Mutating a nanobody against a MoaD/ThiS family protein

The starting design is a 114-residue nanobody that sits across strands and neighbouring loops of a MoaD/ThiS family protein from Bacteroidota. All structures and binding effects described here come from computational prediction, with no laboratory measurement behind them.

Target sequence: MSVSVHYHGILADIAHRFSETYEVVSSTENLLQQLYEKYPEAKKYVFRIALNNCMISDNSKVSDGDTIDLIPPFPGG

Starting design: QVQLVESGGGLVQVGGSLRLSCVVSGSDFSDAWVGWYRQAPGKRREMVADILPDGKAFYAGSVKGRFTISRDNAKKTSYLQMNNVKPEDTGVYYCRLTDYGDYWGQGTQVTVSS

In silico complex, binder last:
Amino acid sequence: MSVSVHYHGILADIAHRFSETYEVVSSTENLLQQLYEKYPEAKKYVFRIALNNCMISDNSKVSDGDTIDLIPPFPGG
Amino acid sequence: QVQLVESGGGLVQVGGSLRLSCVVSGSDFSDAWVGWYRQAPGKRREMVADILPDGKAFYAGSVKGRFTISRDNAKKTSYLQMNNVKPEDTGVYYCRLTDYGDYWGQGTQVTVSS
Repeated sequence: MSVSVHYHGILADIAHRFSETYEVVSSTENLLQQLYEKYPEAKKYVFRIALNNCMISDNSKVSDGDTIDLIPPFPGG
Repeated sequence: QVQLVESGGGLVQVGGSLRLSCVVSGSDFSDAWVGWYRQAPGKRREMVADILPDGKAFYAGSVKGRFTISRDNAKKTSYLQMNNVKPEDTGVYYCRLTDYGDYWGQGTQVTVSS
């Protein structure tokens, strides 16, 4: 299973990269748990989640080949 | 000072199309994040679409597949192409620009008639 995660604004700075692949992601909530474990500093920031370019507000199922974007409210956070 | 001017609103029939424009002055624009939001009477302002400096676009689920956001950095302009409009699309549409500040236009009215 391969899910592409893209970091925008301050999140790219925290991760020191613009994107990376996550191997096992069952849901967007599961992704957030993995993100916070890997990058604890991300917990300080509010951001939105897009799944395949669709902004989502609820926990959503994630499938192989999906793209997730993590988008702060503005460039600096 | 940063100014955002929306235009292109008006009456449109259900299933029709409309193109909104947002012209920005007083900003570098090319590094800014641009969004379109809308507000129906008695409702909260809601996100419709966002476009980042590199052209990557994101949409609310309710408009995905029907609306397209774009930007022309040379003209400091963002466009919202609204296709197959529905009564639920009625509202005031606001352009939002975010760089080091957060700026809003005055809005343009879109009214979808059945």

Residues are numbered sequentially along each chain, without an antibody numbering scheme. In the binder's CDR1, Trp33 lies against target His8, Gly9 and the stretch from Ile71 to Pro75. In CDR2, Phe58 rests on target Ala50, Asn53, Met55, Asp69 and Ile71, while Asp50 and Lys56 form salt bridges with target Arg48 and Asp69, respectively. CDR3 meets target Phe74 and Pro75 through Thr98. Each step mutates the parent sequence, meaning the best design so far, and is compared with it.

Step 1 combines D31Y in CDR1 with F58Y in CDR2. Predicted affinity decreases sharply, and both are discarded. Binder Asp31 only grazes target Pro75, whereas Phe58 covers a largely nonpolar patch where an added hydroxyl may be hard to accommodate. The variant cannot be placed reliably on the target, however, and either mutation could be responsible.

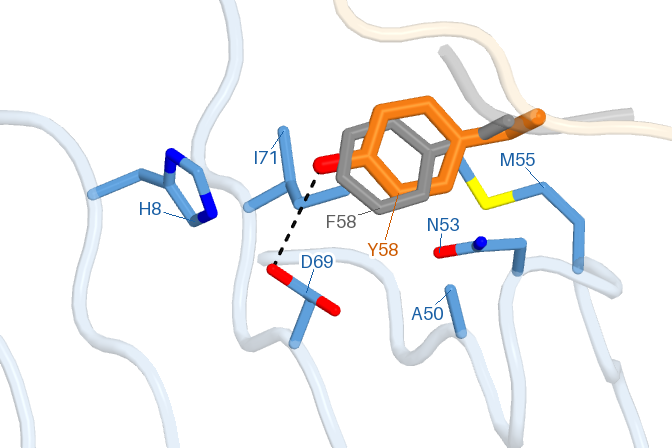
F58Y is shown with the old side chain in gray, the new one in orange, and target residues including Ala50, Met55 and Ile71 in blue. Dashes in these pictures mark polar contacts in a single prediction; only those that persist from model to model count as bonds in the text.

Step 2 makes T98E and D99N in CDR3. The variant is predicted to bind much more weakly and is dropped. Both new residues touch target Phe74, but position 98 loses target Pro75, and binder Trp33 loses target His8 and Pro75. A long, charged glutamate plausibly suits this nonpolar loop poorly, though its effect is not isolated.

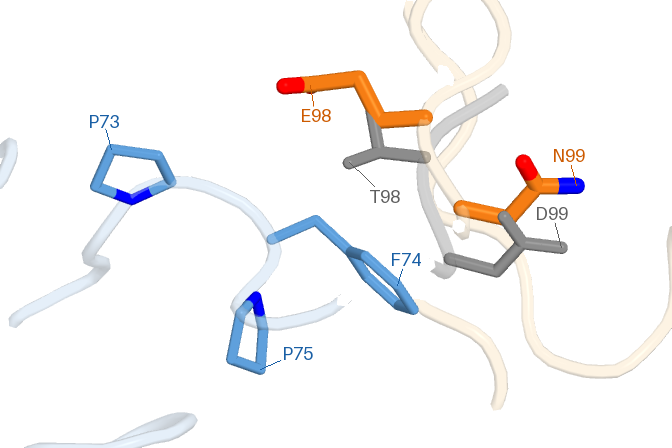
T98E and D99N are shown beside target Pro73, Phe74 and Pro75.

Step 3 tries L52E and Y59K in CDR2, and a large decrease in predicted affinity leaves the parent sequence in place. Binder Leu52 normally leans on target His8, and the backbone of Tyr59 hydrogen bonds to the backbone of target Asn53 and Met55. The new charges may disturb this arrangement, but there is no dependable pose to show how.

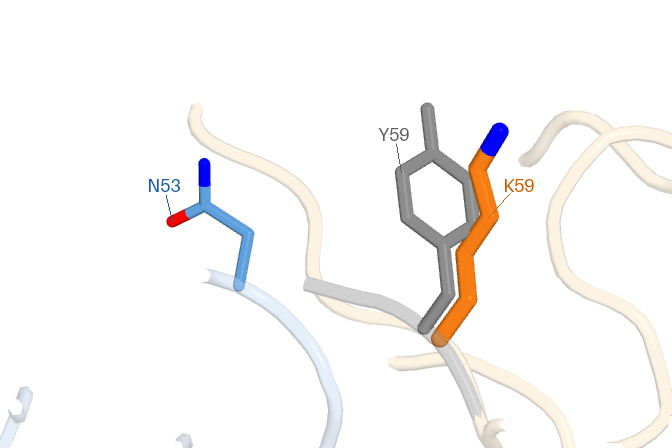
Y59K is shown with target Asn53.

Step 4 introduces D28T in CDR1. Predicted affinity is essentially unchanged, and the mutation is not kept. Neither aspartate nor threonine makes a lasting contact with the target here, which probably explains the indifference. Binder Trp33 loses its contact with target His8 at no evident cost.

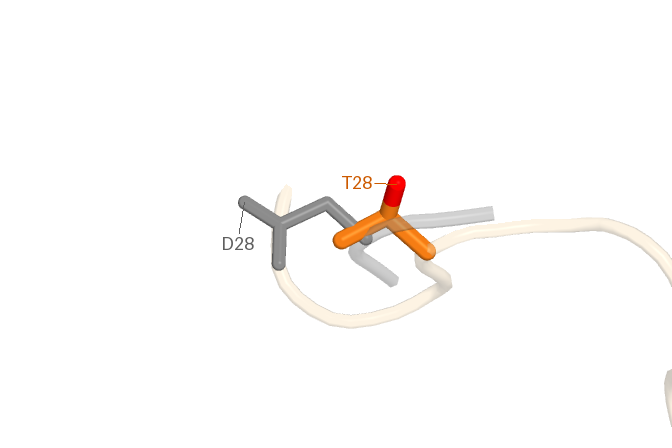
D28T is shown with no target residue near enough to draw.

Step 5 makes F58D alone. Predicted affinity decreases steeply, so phenylalanine stays. The mutation replaces a broad ring lying on target Ala50, Met55 and Ile71 with a short acid, and no reliable binding pose emerges. Lost hydrophobic packing is a likely cause, perhaps compounded by repulsion from target Asp69.

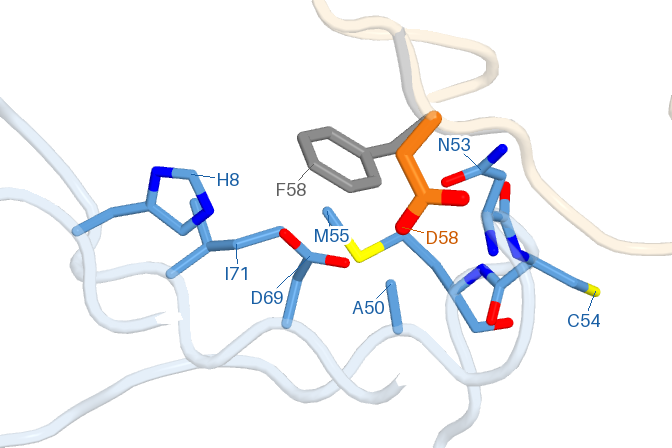
F58D is laid onto the earlier design's pose, among target residues including Ala50, Met55, Asp69 and Ile71.

Step 6 pairs W33V in CDR1 with L52F in CDR2. The pair is predicted to bind far more weakly and is set aside. Valine probably cannot span the surface that tryptophan covers along target Ile71 to Pro75, and phenylalanine may crowd target His8. Both ideas remain inferences, because the variant's placement is uncertain.

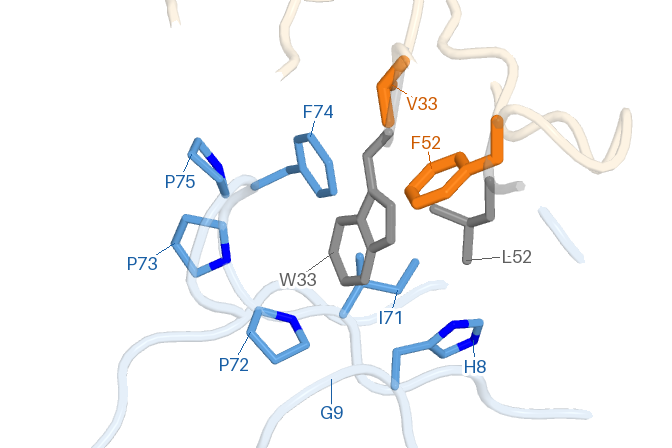
W33V and L52F are shown with target His8, Gly9 and Ile71 through Pro75.

Step 7 brings G101D and D102F into CDR3. Predicted affinity increases, and this variant becomes the parent sequence. Neither original residue has a steady contact with the target, but Phe102 now lies against target Phe74, and Asp101 brushes the same ring. Covering an aromatic side chain with another is a plausible source of the gain, although the two mutations are not tested separately. Binder Arg96 also ends up near target Arg48, a potentially unfavorable pairing of positive charges.

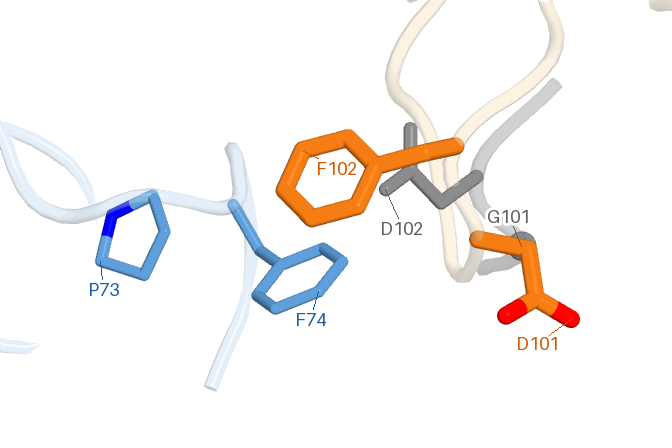
G101D and D102F are shown beside target Pro73 and Phe74.

Step 8 tests F58L and Y59W in CDR2. Predicted affinity decreases greatly, and neither is retained. Leucine is hydrophobic but lacks the flat face that binder Phe58 presents to the target, while a bulky tryptophan could distort the backbone pairing at position 59. Without a trustworthy pose, these possibilities cannot be told apart.

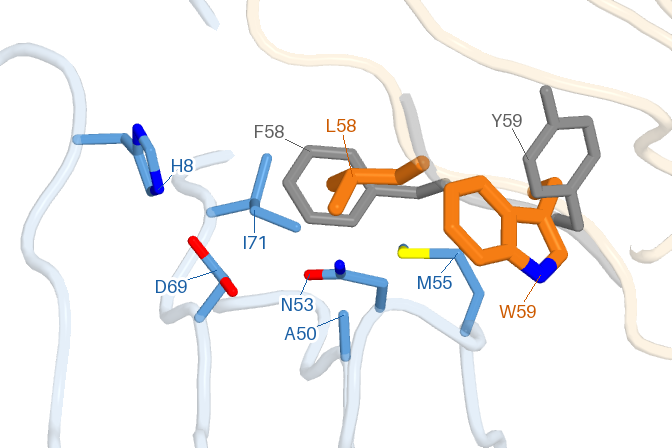
F58L and Y59W are shown with target residues including Ala50, Asn53, Met55 and Ile71.

Step 9 makes the single CDR1 mutation W33F. The variant is predicted to bind more tightly and takes over as the parent sequence. Just before the change, Trp33 contacts target His8, Ile71, Pro72, Phe74 and Pro75. Phe33 gives up His8 and Pro72, keeps the others and adds target Pro73. The smaller ring may fit this proline-rich loop more neatly while still offering the aromatic face that prolines tend to favor.

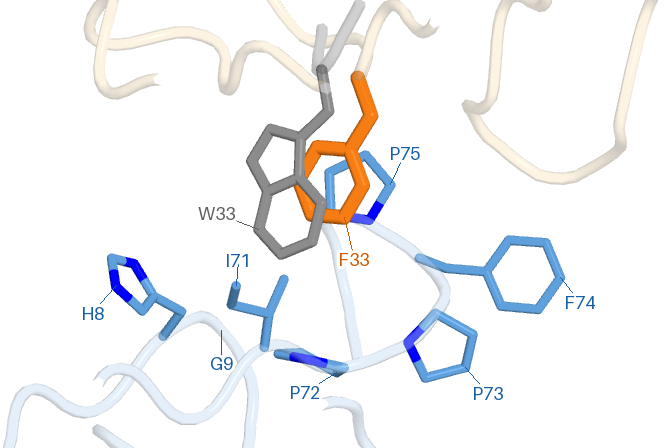
W33F is shown against target His8, Gly9 and Ile71 through Pro75.

Step 10 applies T98G in CDR3, giving a large decrease in predicted affinity, and is rejected. Threonine rests on target Phe74, whereas glycine only skims target Phe74, Pro75 and Gly76. The surrounding interface shifts too: binder Phe33 loses target Ile71, Pro73 and Pro75, while binder Ala32 meets target Gly76, and binder Leu52 and Pro53 meet target Phe74. A side chain at position 98 may therefore help hold the target loop against Phe33.

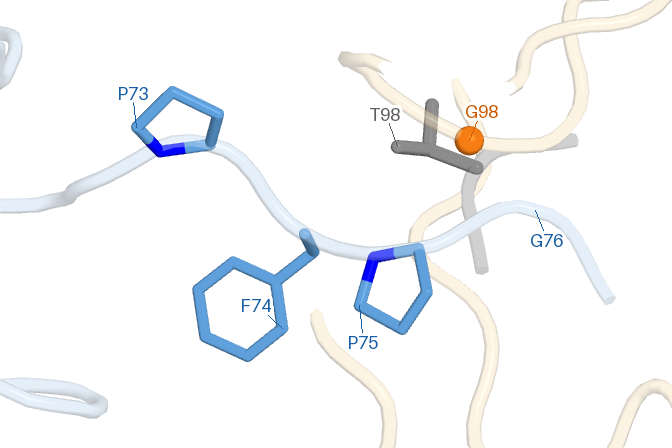
T98G is shown with target Pro73 through Gly76.

Step 11 combines Y59Q in CDR2 with T98I in CDR3. Binding is predicted to be much weaker, so the parent sequence stands. Gln59 preserves the backbone hydrogen bonds to target Asn53 and Met55, and Ile98 still lies on target Phe74. The contacts do not explain this loss.

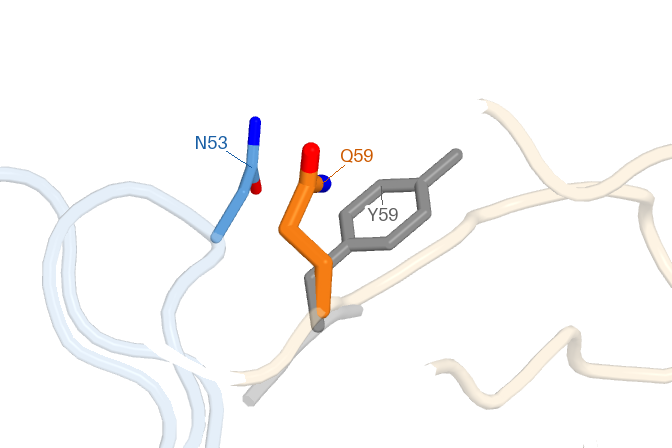
Y59Q is shown with target Asn53.

Step 12 introduces L52F in CDR2 and F102Y in CDR3. Predicted affinity decreases sharply, and both are abandoned. Each enlarges a contacting side chain, Leu52 at target His8 and Phe102 at target Phe74, and the variant has no well-defined pose. L52F also appears in the loss at step 6, which casts suspicion on it, but it has a companion mutation both times.

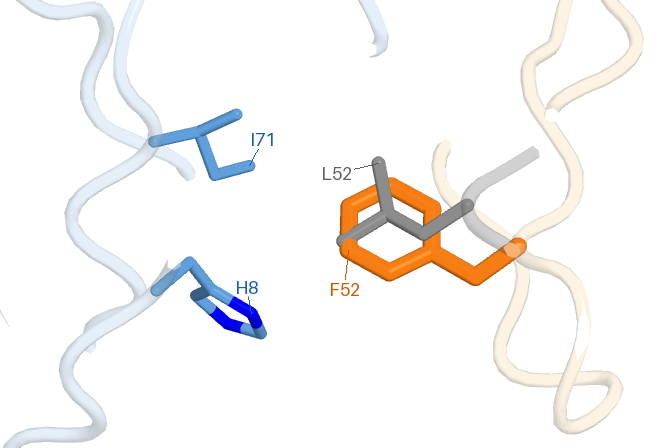
L52F is shown near target His8 and Ile71.

Step 13 makes T98V and D99W in CDR3. This variant is predicted to bind more weakly and is not carried forward. Valine, similar in shape to threonine, maintains the contact with target Phe74. Binder Asp99 lightly touches target Phe74 and Pro75, but Trp99 finds no stable partner, so its large hydrophobic surface apparently adds nothing to the interface. Which mutation causes the decrease is unresolved.

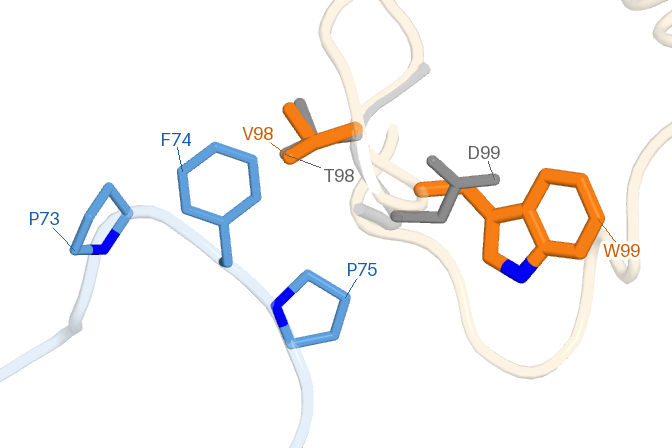
T98V and D99W are shown beside target Pro73, Phe74 and Pro75.

Step 14 pairs D31G in CDR1 with T98A in CDR3. Predicted affinity increases, and both enter the parent sequence. Local contacts hardly change: Gly31 grazes target Pro75 as aspartate does, and Ala98 still rests on target Phe74. Elsewhere, binder framework residue Tyr37 gains a hydrogen bond to target Arg48. Alanine's methyl group may supply the packing that glycine lacks at position 98 while letting the binder settle differently, though D31G could also contribute.

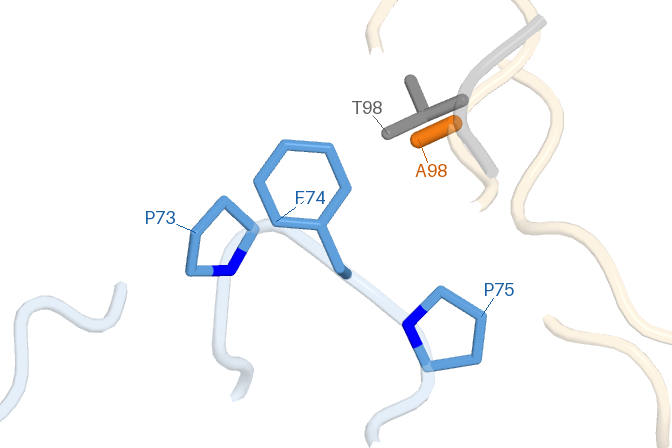
T98A is shown with target Pro73, Phe74 and Pro75.

Step 15 tries F33V in CDR1 and D99N in CDR3. The result is predicted to bind far more weakly and is discarded. Val33 keeps only target Pro75, losing Ile71, Pro73 and Phe74, while Asn99 makes the same glancing contacts as aspartate. The missing ring is the likelier cause, consistent with the valine in step 6.

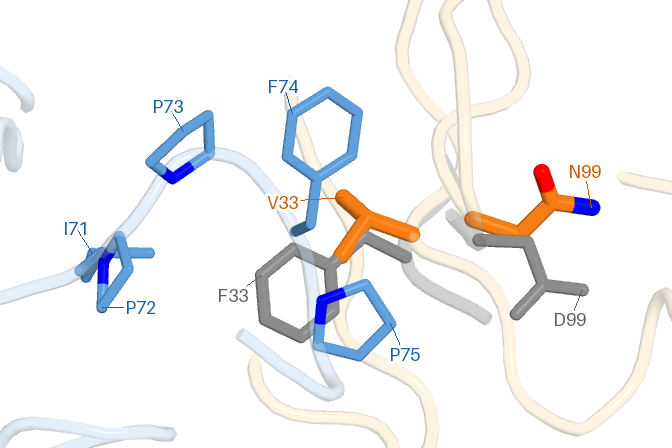
F33V and D99N are shown along target Ile71 through Pro75.

Step 16 places A98G and F102D in CDR3. Predicted affinity decreases steeply, and the parent sequence is retained. Binder Ala98 and Phe102 both lie against target Phe74, with Phe102 also reaching target Pro73, but their replacements merely brush the loop. Target Arg48 loses its hydrogen bond with binder Tyr37, along with its proximity to binder Arg96. Stripping nonpolar cover from the loop probably explains the result, in line with steps 7 and 10.

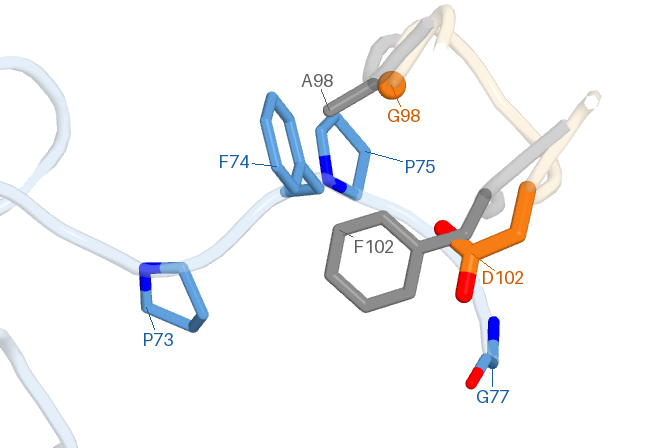
A98G and F102D are shown with target Pro73, Phe74, Pro75 and Gly77.

Step 17 combines F33M in CDR1 with D50V in CDR2. The variant is predicted to bind much more weakly and is dropped. Met33 contacts target Ile71, Pro72 and Phe74 but lets go of Pro73 and Pro75. Val50 trades the salt bridge with target Arg48 for packing against target Met55 and Phe74. Binder Tyr37 loses its hydrogen bond, and Phe102 loses target Phe74. New contacts from binder Met47 and Lys64 apparently cannot compensate, though the cost of each mutation is unknown.

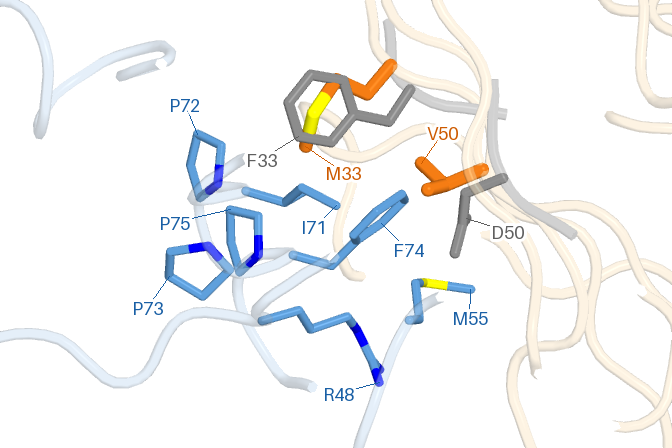
F33M and D50V are shown with target Arg48, Met55 and Ile71 through Pro75.

The best design is the one from step 14, carrying D31G, W33F, T98A, G101D and D102F. It is predicted to bind far more tightly than the starting design, and its interface is modelled with confidence.

Final design: QVQLVESGGGLVQVGGSLRLSCVVSGSDFSGAFVGWYRQAPGKRREMVADILPDGKAFYAGSVKGRFTISRDNAKKTSYLQMNNVKPEDTGVYYCRLADYDFYWGQGTQVTVSS

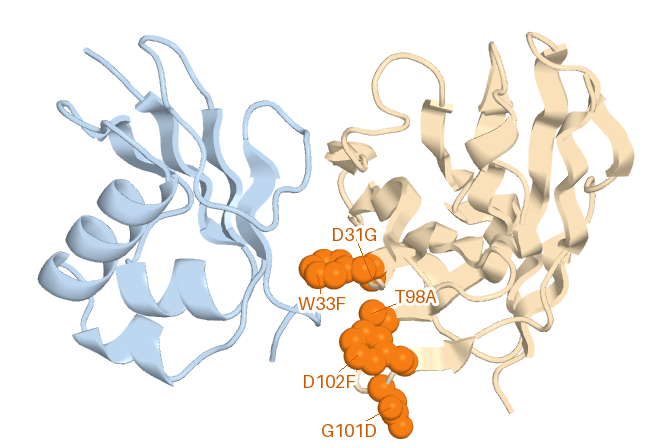
The final complex is shown with the target in pale blue, the binder in pale orange and the side chains that differ from the start as orange spheres.

The predictions favor a binder that surrounds the target's Pro73, Phe74 and Pro75 with nonpolar side chains of well-matched size. At binder position 33, phenylalanine outperforms tryptophan, and variants carrying valine or methionine fare poorly. Phenylalanine at 102 and alanine at 98 complete that cover, although each arrives with a partner mutation. At 98, glycine is harmful by itself, and variants with glutamate, isoleucine or valine all lose ground.

On the neighbouring surface, the predictions favor leaving CDR2 intact: Phe58 over target Ala50, Met55 and Ile71, Leu52 against target His8, and the Tyr59 backbone paired with target Asn53 and Met55. The favored design also meets target Arg48 with the acidic Asp50 and a hydrogen bond from Tyr37, and target Asp69 with the basic Lys56, though Tyr37 and Lys56 are never mutated. The changes to avoid are new charges at the hydrophobic contacts, loss of the contacting aromatic rings or the Asp50 salt bridge, and extra bulk at positions that already fit.